# Interface changes in a minibinder against a YtkA-like domain

A phenylalanine in a loop is the most distinctive residue of this site on a YtkA-like domain-containing protein from Acidobacteriota. Just beyond it runs a strand of alternating charged and nonpolar residues. The starting design, an 81-residue minibinder, pairs its third strand with this stretch through backbone hydrogen bonds and lays its second helix against the loop.

Target sequence: MLIGPAGLLCAAQTQSDQQMASPHSGTAPSQKVPVIDGAAGPCSLELTVTTSDAKPVYAATIKVHVTYGFAGIRKLDLEAGTNADGKVKFIGLPSRVHRPPLEFQASKDQWVGTAAYNPDAECHARHDIMLQLPKPPVSK

Starting binder sequence: GVNLIVEVPGFTLYFKSLIVDLGGEILQVNEIYLEPNEEDAEELSEEEYERIFEELYDKYYEEFMEKIREYYRENGYPPPQ

The predicted pose of the binder on its target:
Amino acid sequence: MLIGPAGLLCAAQTQSDQQMASPHSGTAPSQKVPVIDGAAGPCSLELTVTTSDAKPVYAATIKVHVTYGFAGIRKLDLEAGTNADGKVKFIGLPSRVHRPPLEFQASKDQWVGTAAYNPDAECHARHDIMLQLPKPPVSK
Amino acid sequence: GVNLIVEVPGFTLYFKSLIVDLGGEILQVNEIYLEPNEEDAEELSEEEYERIFEELYDKYYEEFMEKIREYYRENGYPPPQ
């Protein structure tokens, strides 16, 4: 129980400043992927939106128009933004749609991109979208 | 949110929009669907349902979109595309 000499070692260091170690006790949980639920079926698509340099795009807008159900008499339009990792997850998508594939449209400022997704072929999927500047419009 | 309900003989067409502000990000879910409102209408064919749906949808879609635009304006959101 003679710890007195050992405690002396603290004099050898200016240890008190572990403040370069962040005061946060640890990493926060992983960034939560935003989820938008169409409430129309069991299928899902997670999208990751990036630049041409493969960097994630925060707050890109993703839109999809879905026609489904008996005789195509149900329509679902979903719109959501990406998180800091460029991610968003669409859930509650119908397993069968009226005119596959679904076309997801992504944009941020002038930058655009698309992803095609056929839930009938792959009910739970992940796709990347690379945003690009659109081609110049055709002059008339 | 926003609702537009169109009742005609035999059918009701629903246009519904849920618009949620999550701290500067807008989520929008639109649901549009047709239901029979009379027993005889329930017996119509798939082709007849599709025709009726398309006719009513085409006729009222712009009214629905204008209601959505007004909702955005009333809440100070940037206008939807």

All structures and effects on binding come from computation, with no experimental measurement. Each design is compared with its parent, the best design up to that point, and every change is made in the binder.

## V29R

V29R, in the pairing strand, is expected to enhance affinity. Valine packs against target I36 and L78. Arginine keeps L78, adds L76 and G38, and hydrogen bonds to the G38 backbone, while binder E50 gains a hydrogen bond to target H98. A long nonpolar stem with a polar tip seems to suit leucines bordered by accessible backbone. This design becomes the parent.

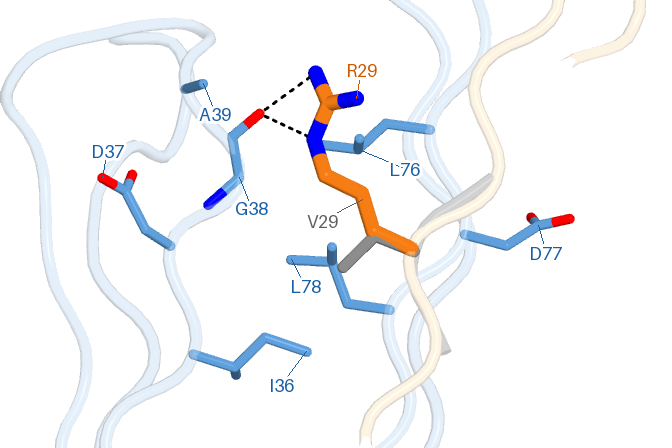
V29R near target I36, G38, L76 and L78, with the old side chain gray, the new one orange and target residues blue. These views use one predicted model apiece and draw its polar contacts as dashes; the discussion ignores those that don't recur across predictions.

## Y33F

Predicted affinity is essentially unchanged by Y33F. Both rings at this strand position rest on target R74, which suggests that the hydroxyl adds little. The parent keeps tyrosine.

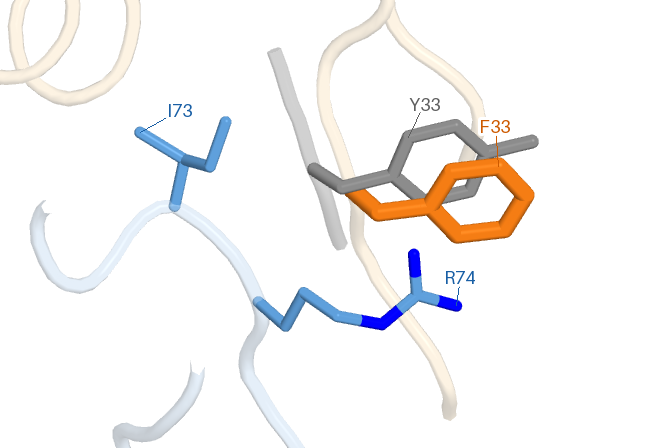
Y33F beside target I73 and R74.

## N30Y and F53L

Together, N30Y and F53L are expected to reduce affinity sharply, and no reliable bound arrangement emerges. In the parent, strand residue N30 hydrogen bonds to target D77, and helix residue F53 covers target G72, I73 and K75. Either change could be responsible, and neither is kept.

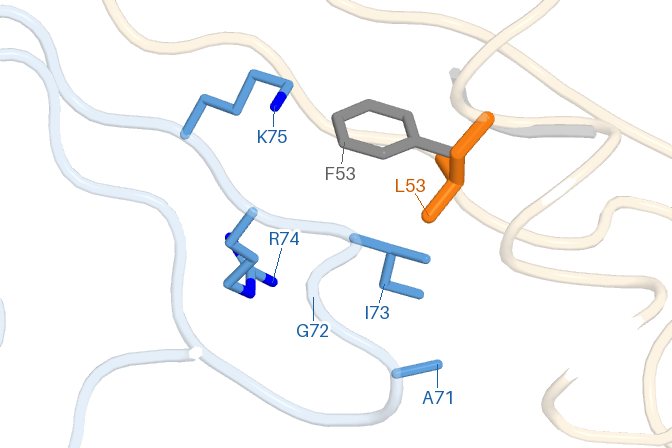
F53L near target G72, I73 and K75, with the variant superimposed on the parent's pose.

## L27F

L27F should leave affinity about where it is. Leucine, early in the pairing strand, touches target A80, whereas phenylalanine meets I36 and L78. One nonpolar contact apparently substitutes for another, and leucine stays.

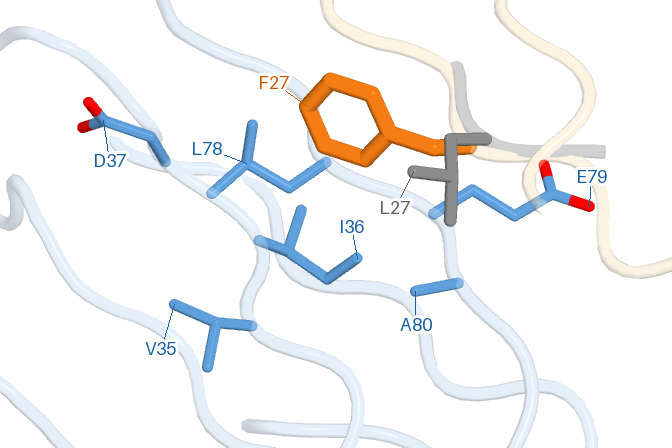
L27F near target I36, L78 and A80.

## L34Y and Y49P

A large drop in affinity is expected from L34Y with Y49P, for which no dependable complex is modelled. In the parent, L34 ends the strand pairing with a backbone hydrogen bond to target I73, and Y49 lies against target F70 and I73. Proline would remove that ring and could distort the helix, but this design cannot separate the two changes. Both are discarded.

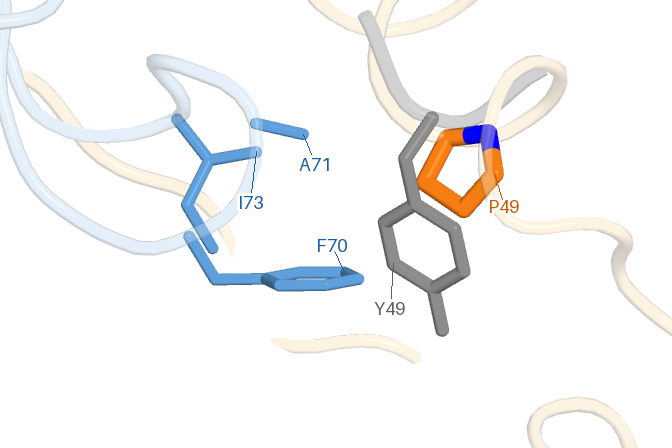
Y49P beside target F70, A71 and I73.

## E46V and Q81A

The combination of E46V and Q81A is expected to reduce affinity. In the helix, valine keeps glutamate's packing on target F70 and A71. At the binder's C terminus, a backbone hydrogen bond to target K63 gives way to a marginal contact. That loss may matter, although neither change is isolated. The parent stands.

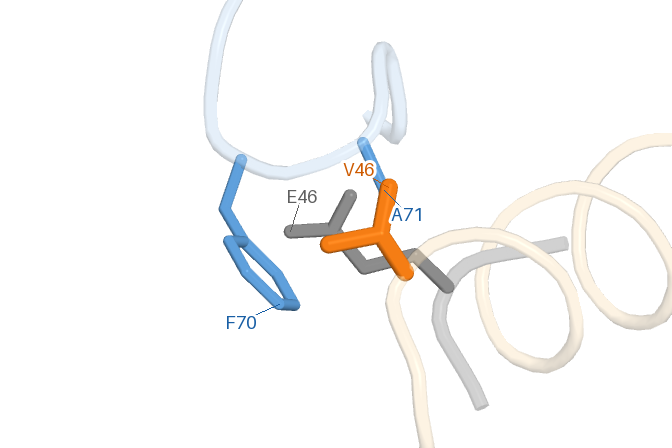
E46V beside target F70 and A71.

## I32D

I32D is expected to reduce affinity greatly. Aspartate preserves the backbone hydrogen bond to target K75 but gives up isoleucine's packing on that residue and sits close to the negative charge of target D77. Binder N30 also loses its side-chain hydrogen bond to D77. Repulsion and lost packing probably outweigh any attraction to the lysine, and isoleucine is retained.

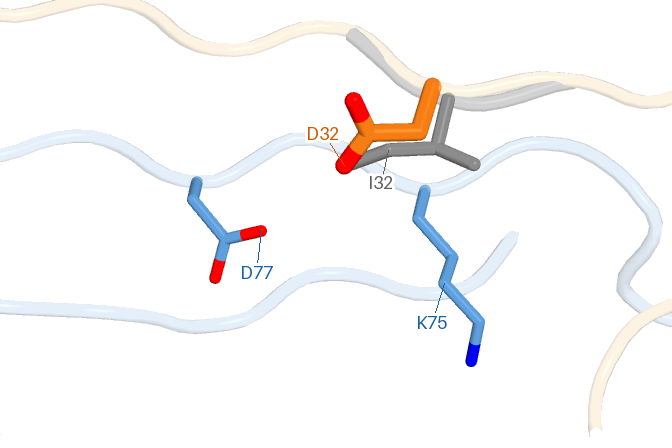
I32D near target K75 and D77.

## L34Y

On its own, L34Y brings a steep fall in expected affinity. Tyrosine packs on target I73, but the backbone hydrogen bond to that residue disappears, as does the side-chain bond from N30 to target D77. New contacts from L27 to target I36 and from R29 to the target D37 backbone do not compensate. The larger ring may disturb the end of the pairing, which could also account for the outcome with Y49P. Leucine remains.

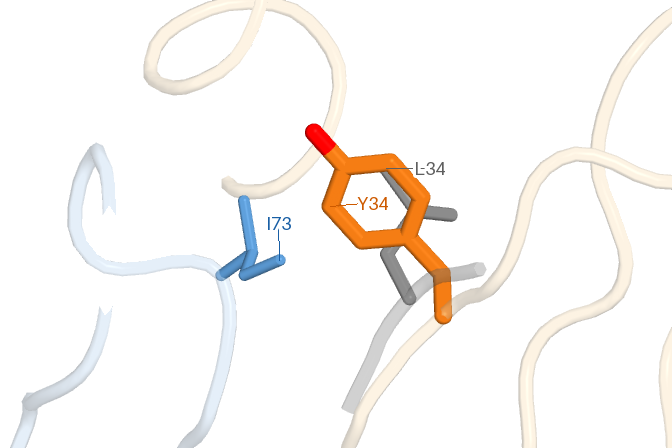
L34Y beside target I73, with the parent binder superimposed on the new pose.

## R29Q

R29Q is expected to reduce affinity. Glutamine still lies on target L76 and L78 but neither packs on G38 nor bonds to its backbone. Like valine, it appears too short to serve both the leucines and the loop, so arginine stays.

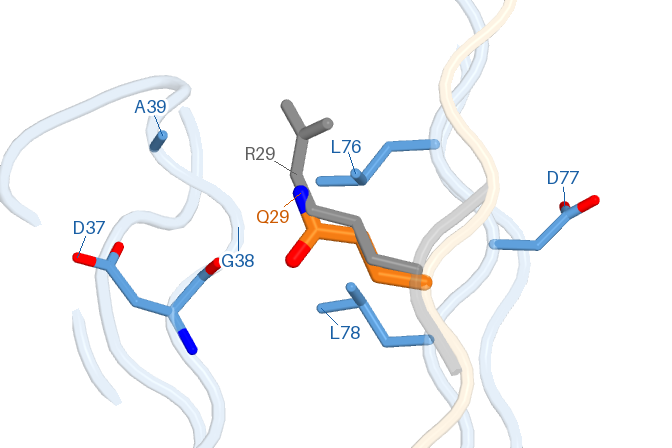
R29Q near target G38, L76 and L78.

## Y33L

With Y33L, expected affinity falls substantially. Leucine still touches target R74 and adds I73, but contacts shift elsewhere. Binder E46 leaves target F70 for H98, E50 packs on target R99, and Y57 bonds to target D77 as N30 loses its side-chain bond there. Since phenylalanine is tolerated, a flat ring against R74 may help hold the binder in place. The change is dropped.

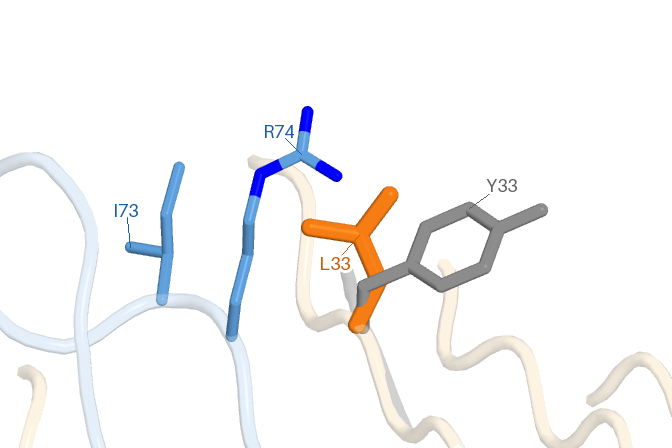
Y33L beside target I73 and R74.

## Y49L

Y49L, in the helix, is expected to enhance affinity. Tyrosine contacts target F70 and I73, whereas leucine keeps only F70, and neighboring E50 now packs on target H98. The smaller nonpolar side chain may let the helix settle more favorably against the target's loops. It is carried forward.

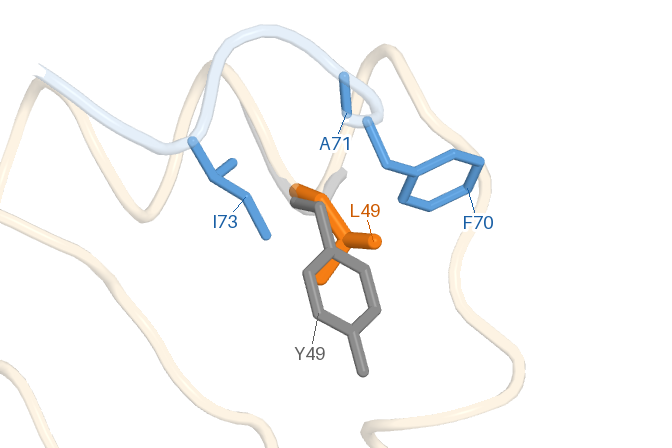
Y49L near target F70, A71 and I73.

## Q28H

The strand change Q28H is expected to reduce affinity. Histidine keeps the backbone hydrogen bond to target E79 and adds packing on it. Elsewhere, L27 gains target I36 and N30 loses its side-chain bond to target D77. These mixed shifts offer no clear explanation, and the parent is unchanged.

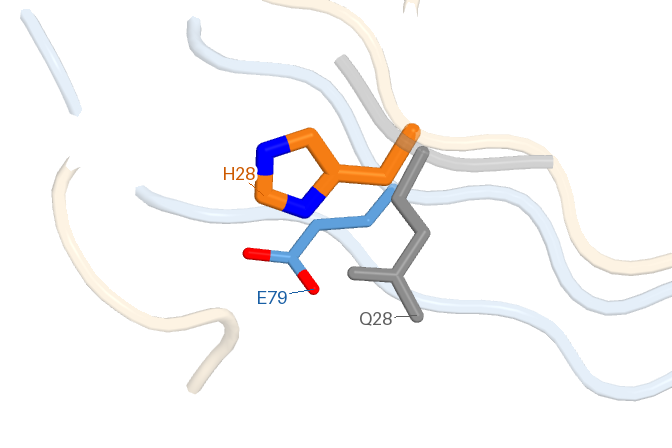
Q28H beside target E79.

## F53I

F53I has little effect on predicted affinity. Phenylalanine spans target G72 through K75, while isoleucine touches only I73 and K75. Binder L27, E31 and Y57 pick up target I36, L76 and H65, respectively, perhaps offsetting the smaller footprint. The N30 side-chain bond to target D77 is lost here too, so that loss does not always mark a poorer design. Phenylalanine is kept.

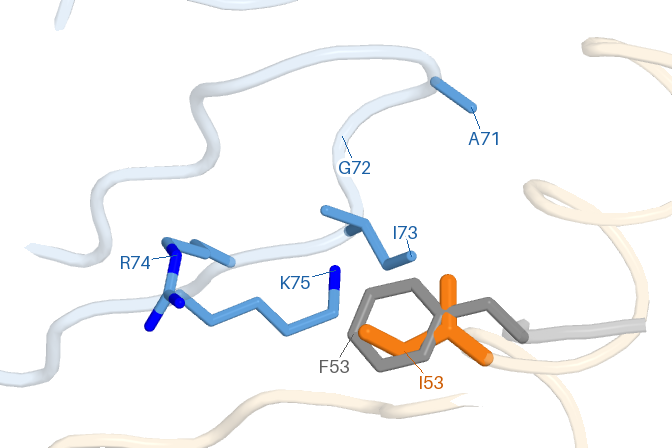
F53I near target G72, I73, R74 and K75.

## E50I

A marked reduction in affinity is expected for E50I. From the helix, glutamate hydrogen bonds to target H98, packs against it and forms a salt bridge with R99. Isoleucine offers only a contact with target A71. This polar, positively charged loop appears to need an acidic partner, and glutamate stays.

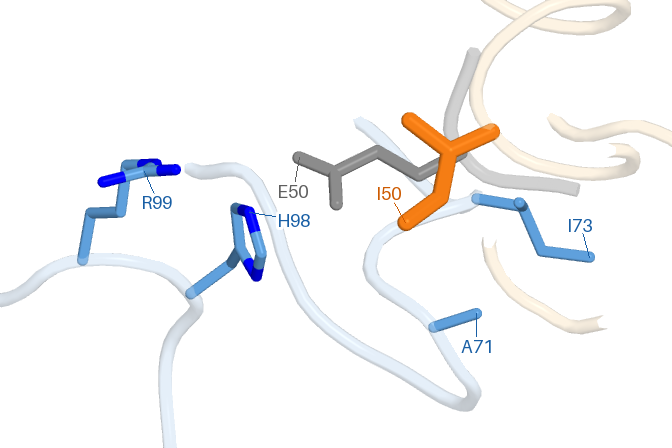
E50I near target A71, H98 and R99.

## L22M and E54R

L22M with E54R is expected to reduce affinity. Binder position 22, in the second strand, makes no persistent target contact as either residue. In the helix, E54R replaces a salt bridge to target K75 with two neighboring positive charges. The charge reversal is the likelier cause, though it is not tested alone. Neither change is adopted.

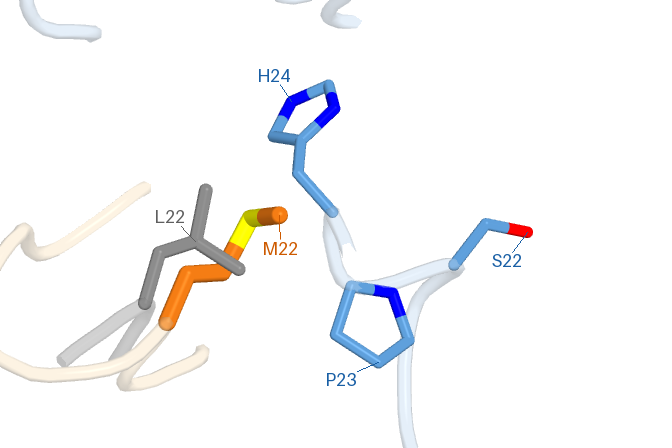
L22M near target S22, P23 and H24, with the parent binder superimposed on the new pose.

## E25L

E25L is expected to enhance affinity. At the start of the pairing strand, glutamate only grazes target G81, whereas leucine packs on both A59 and G81. These small residues offer no countercharge, so a nonpolar side chain probably covers them better. This design is the new parent.

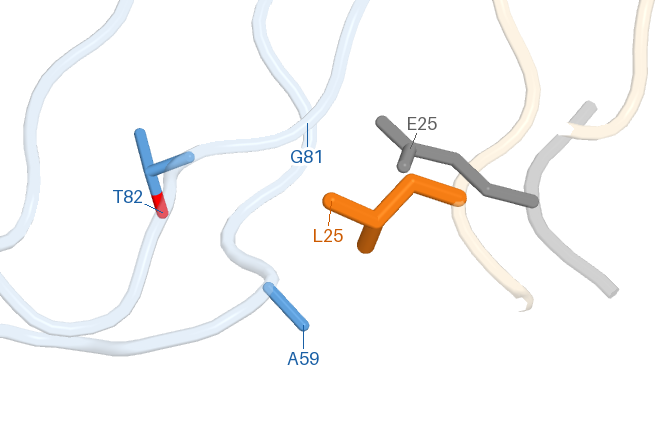
E25L near target A59, G81 and T82.

## L49V

Expected affinity is reduced by L49V. Valine touches target I73 in place of F70, and binder F53 loses its contact with target R74. Leucine, favored over both tyrosine and valine, may offer enough reach for F70 without excess bulk, and it generally suits a helix better than valine does. It is retained.

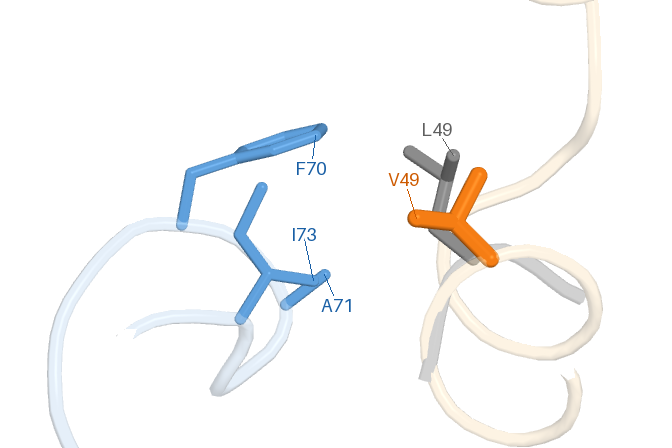
L49V near target F70, A71 and I73.

## Q28H and E31Q

Q28H and E31Q together are expected to enhance affinity. Histidine maintains the backbone hydrogen bond to target E79. Farther along the strand, glutamine gives up the salt bridge to target R74 and only brushes G38, A39, K75 and L76, while R29 gains a hydrogen bond to the target D37 backbone. Removing the neighboring negative charge may free R29 to reposition. However, E31Q is not tested alone, and the earlier Q28H design has a different parent, so credit cannot be assigned. Both changes are kept.

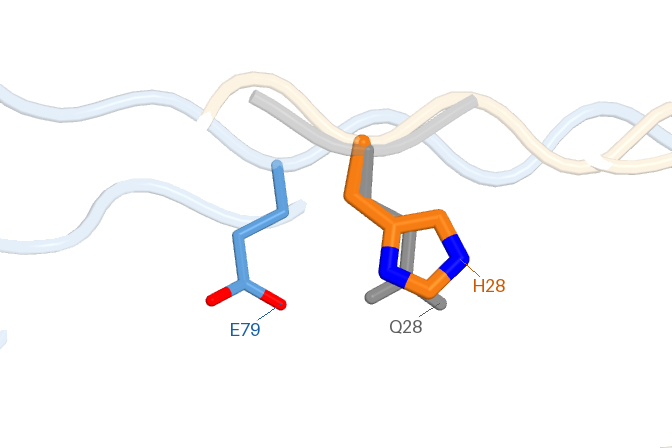
Q28H beside target E79.

## The resulting design

The best design carries E25L, Q28H, V29R, E31Q and Y49L. Its interface is modelled with confidence, and its expected affinity is far higher than that of the starting design.

Final binder sequence: GVNLIVEVPGFTLYFKSLIVDLGGLILHRNQIYLEPNEEDAEELSEEELERIFEELYDKYYEEFMEKIREYYRENGYPPPQ

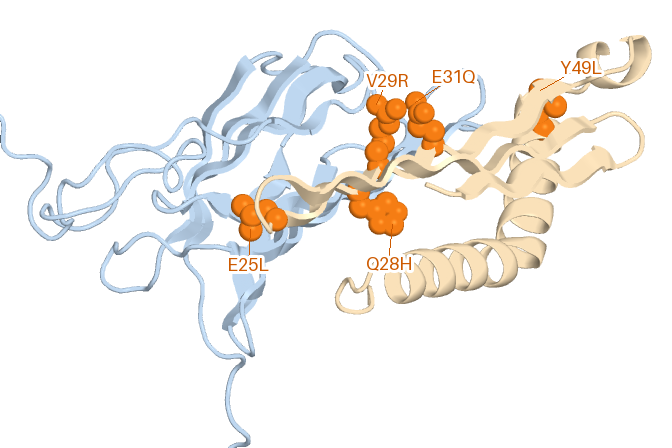
The final complex, with the target pale blue, the binder pale orange and side chains that differ from the start shown as orange spheres.

## What the target wants from a binder

The predictions favor an intact strand pairing, with binder positions 28, 30, 32 and 34 bonded to the backbone of target E79, D77, K75 and I73. Along this strand, they favor leucine at 25 over target A59 and G81, arginine at 29 reaching across L76 and L78 to the backbone around D37 and G38, isoleucine at 32 against K75, and an aromatic ring at 33 against R74. Histidine at 28 and glutamine at 31 are supported only as a pair.

On the helix, the predictions favor leucine at 49 against target F70, glutamate at 50 for H98 and R99, and probably glutamate at 54 for K75. Binder positions 27 and 53 each accept more than one nonpolar side chain.

The predictions argue against an acid at 32 near target D77, tyrosine at 34, leucine at 33, shorter side chains at 29, valine at 49, a nonpolar replacement at 50 and, less certainly, a positive charge at 54.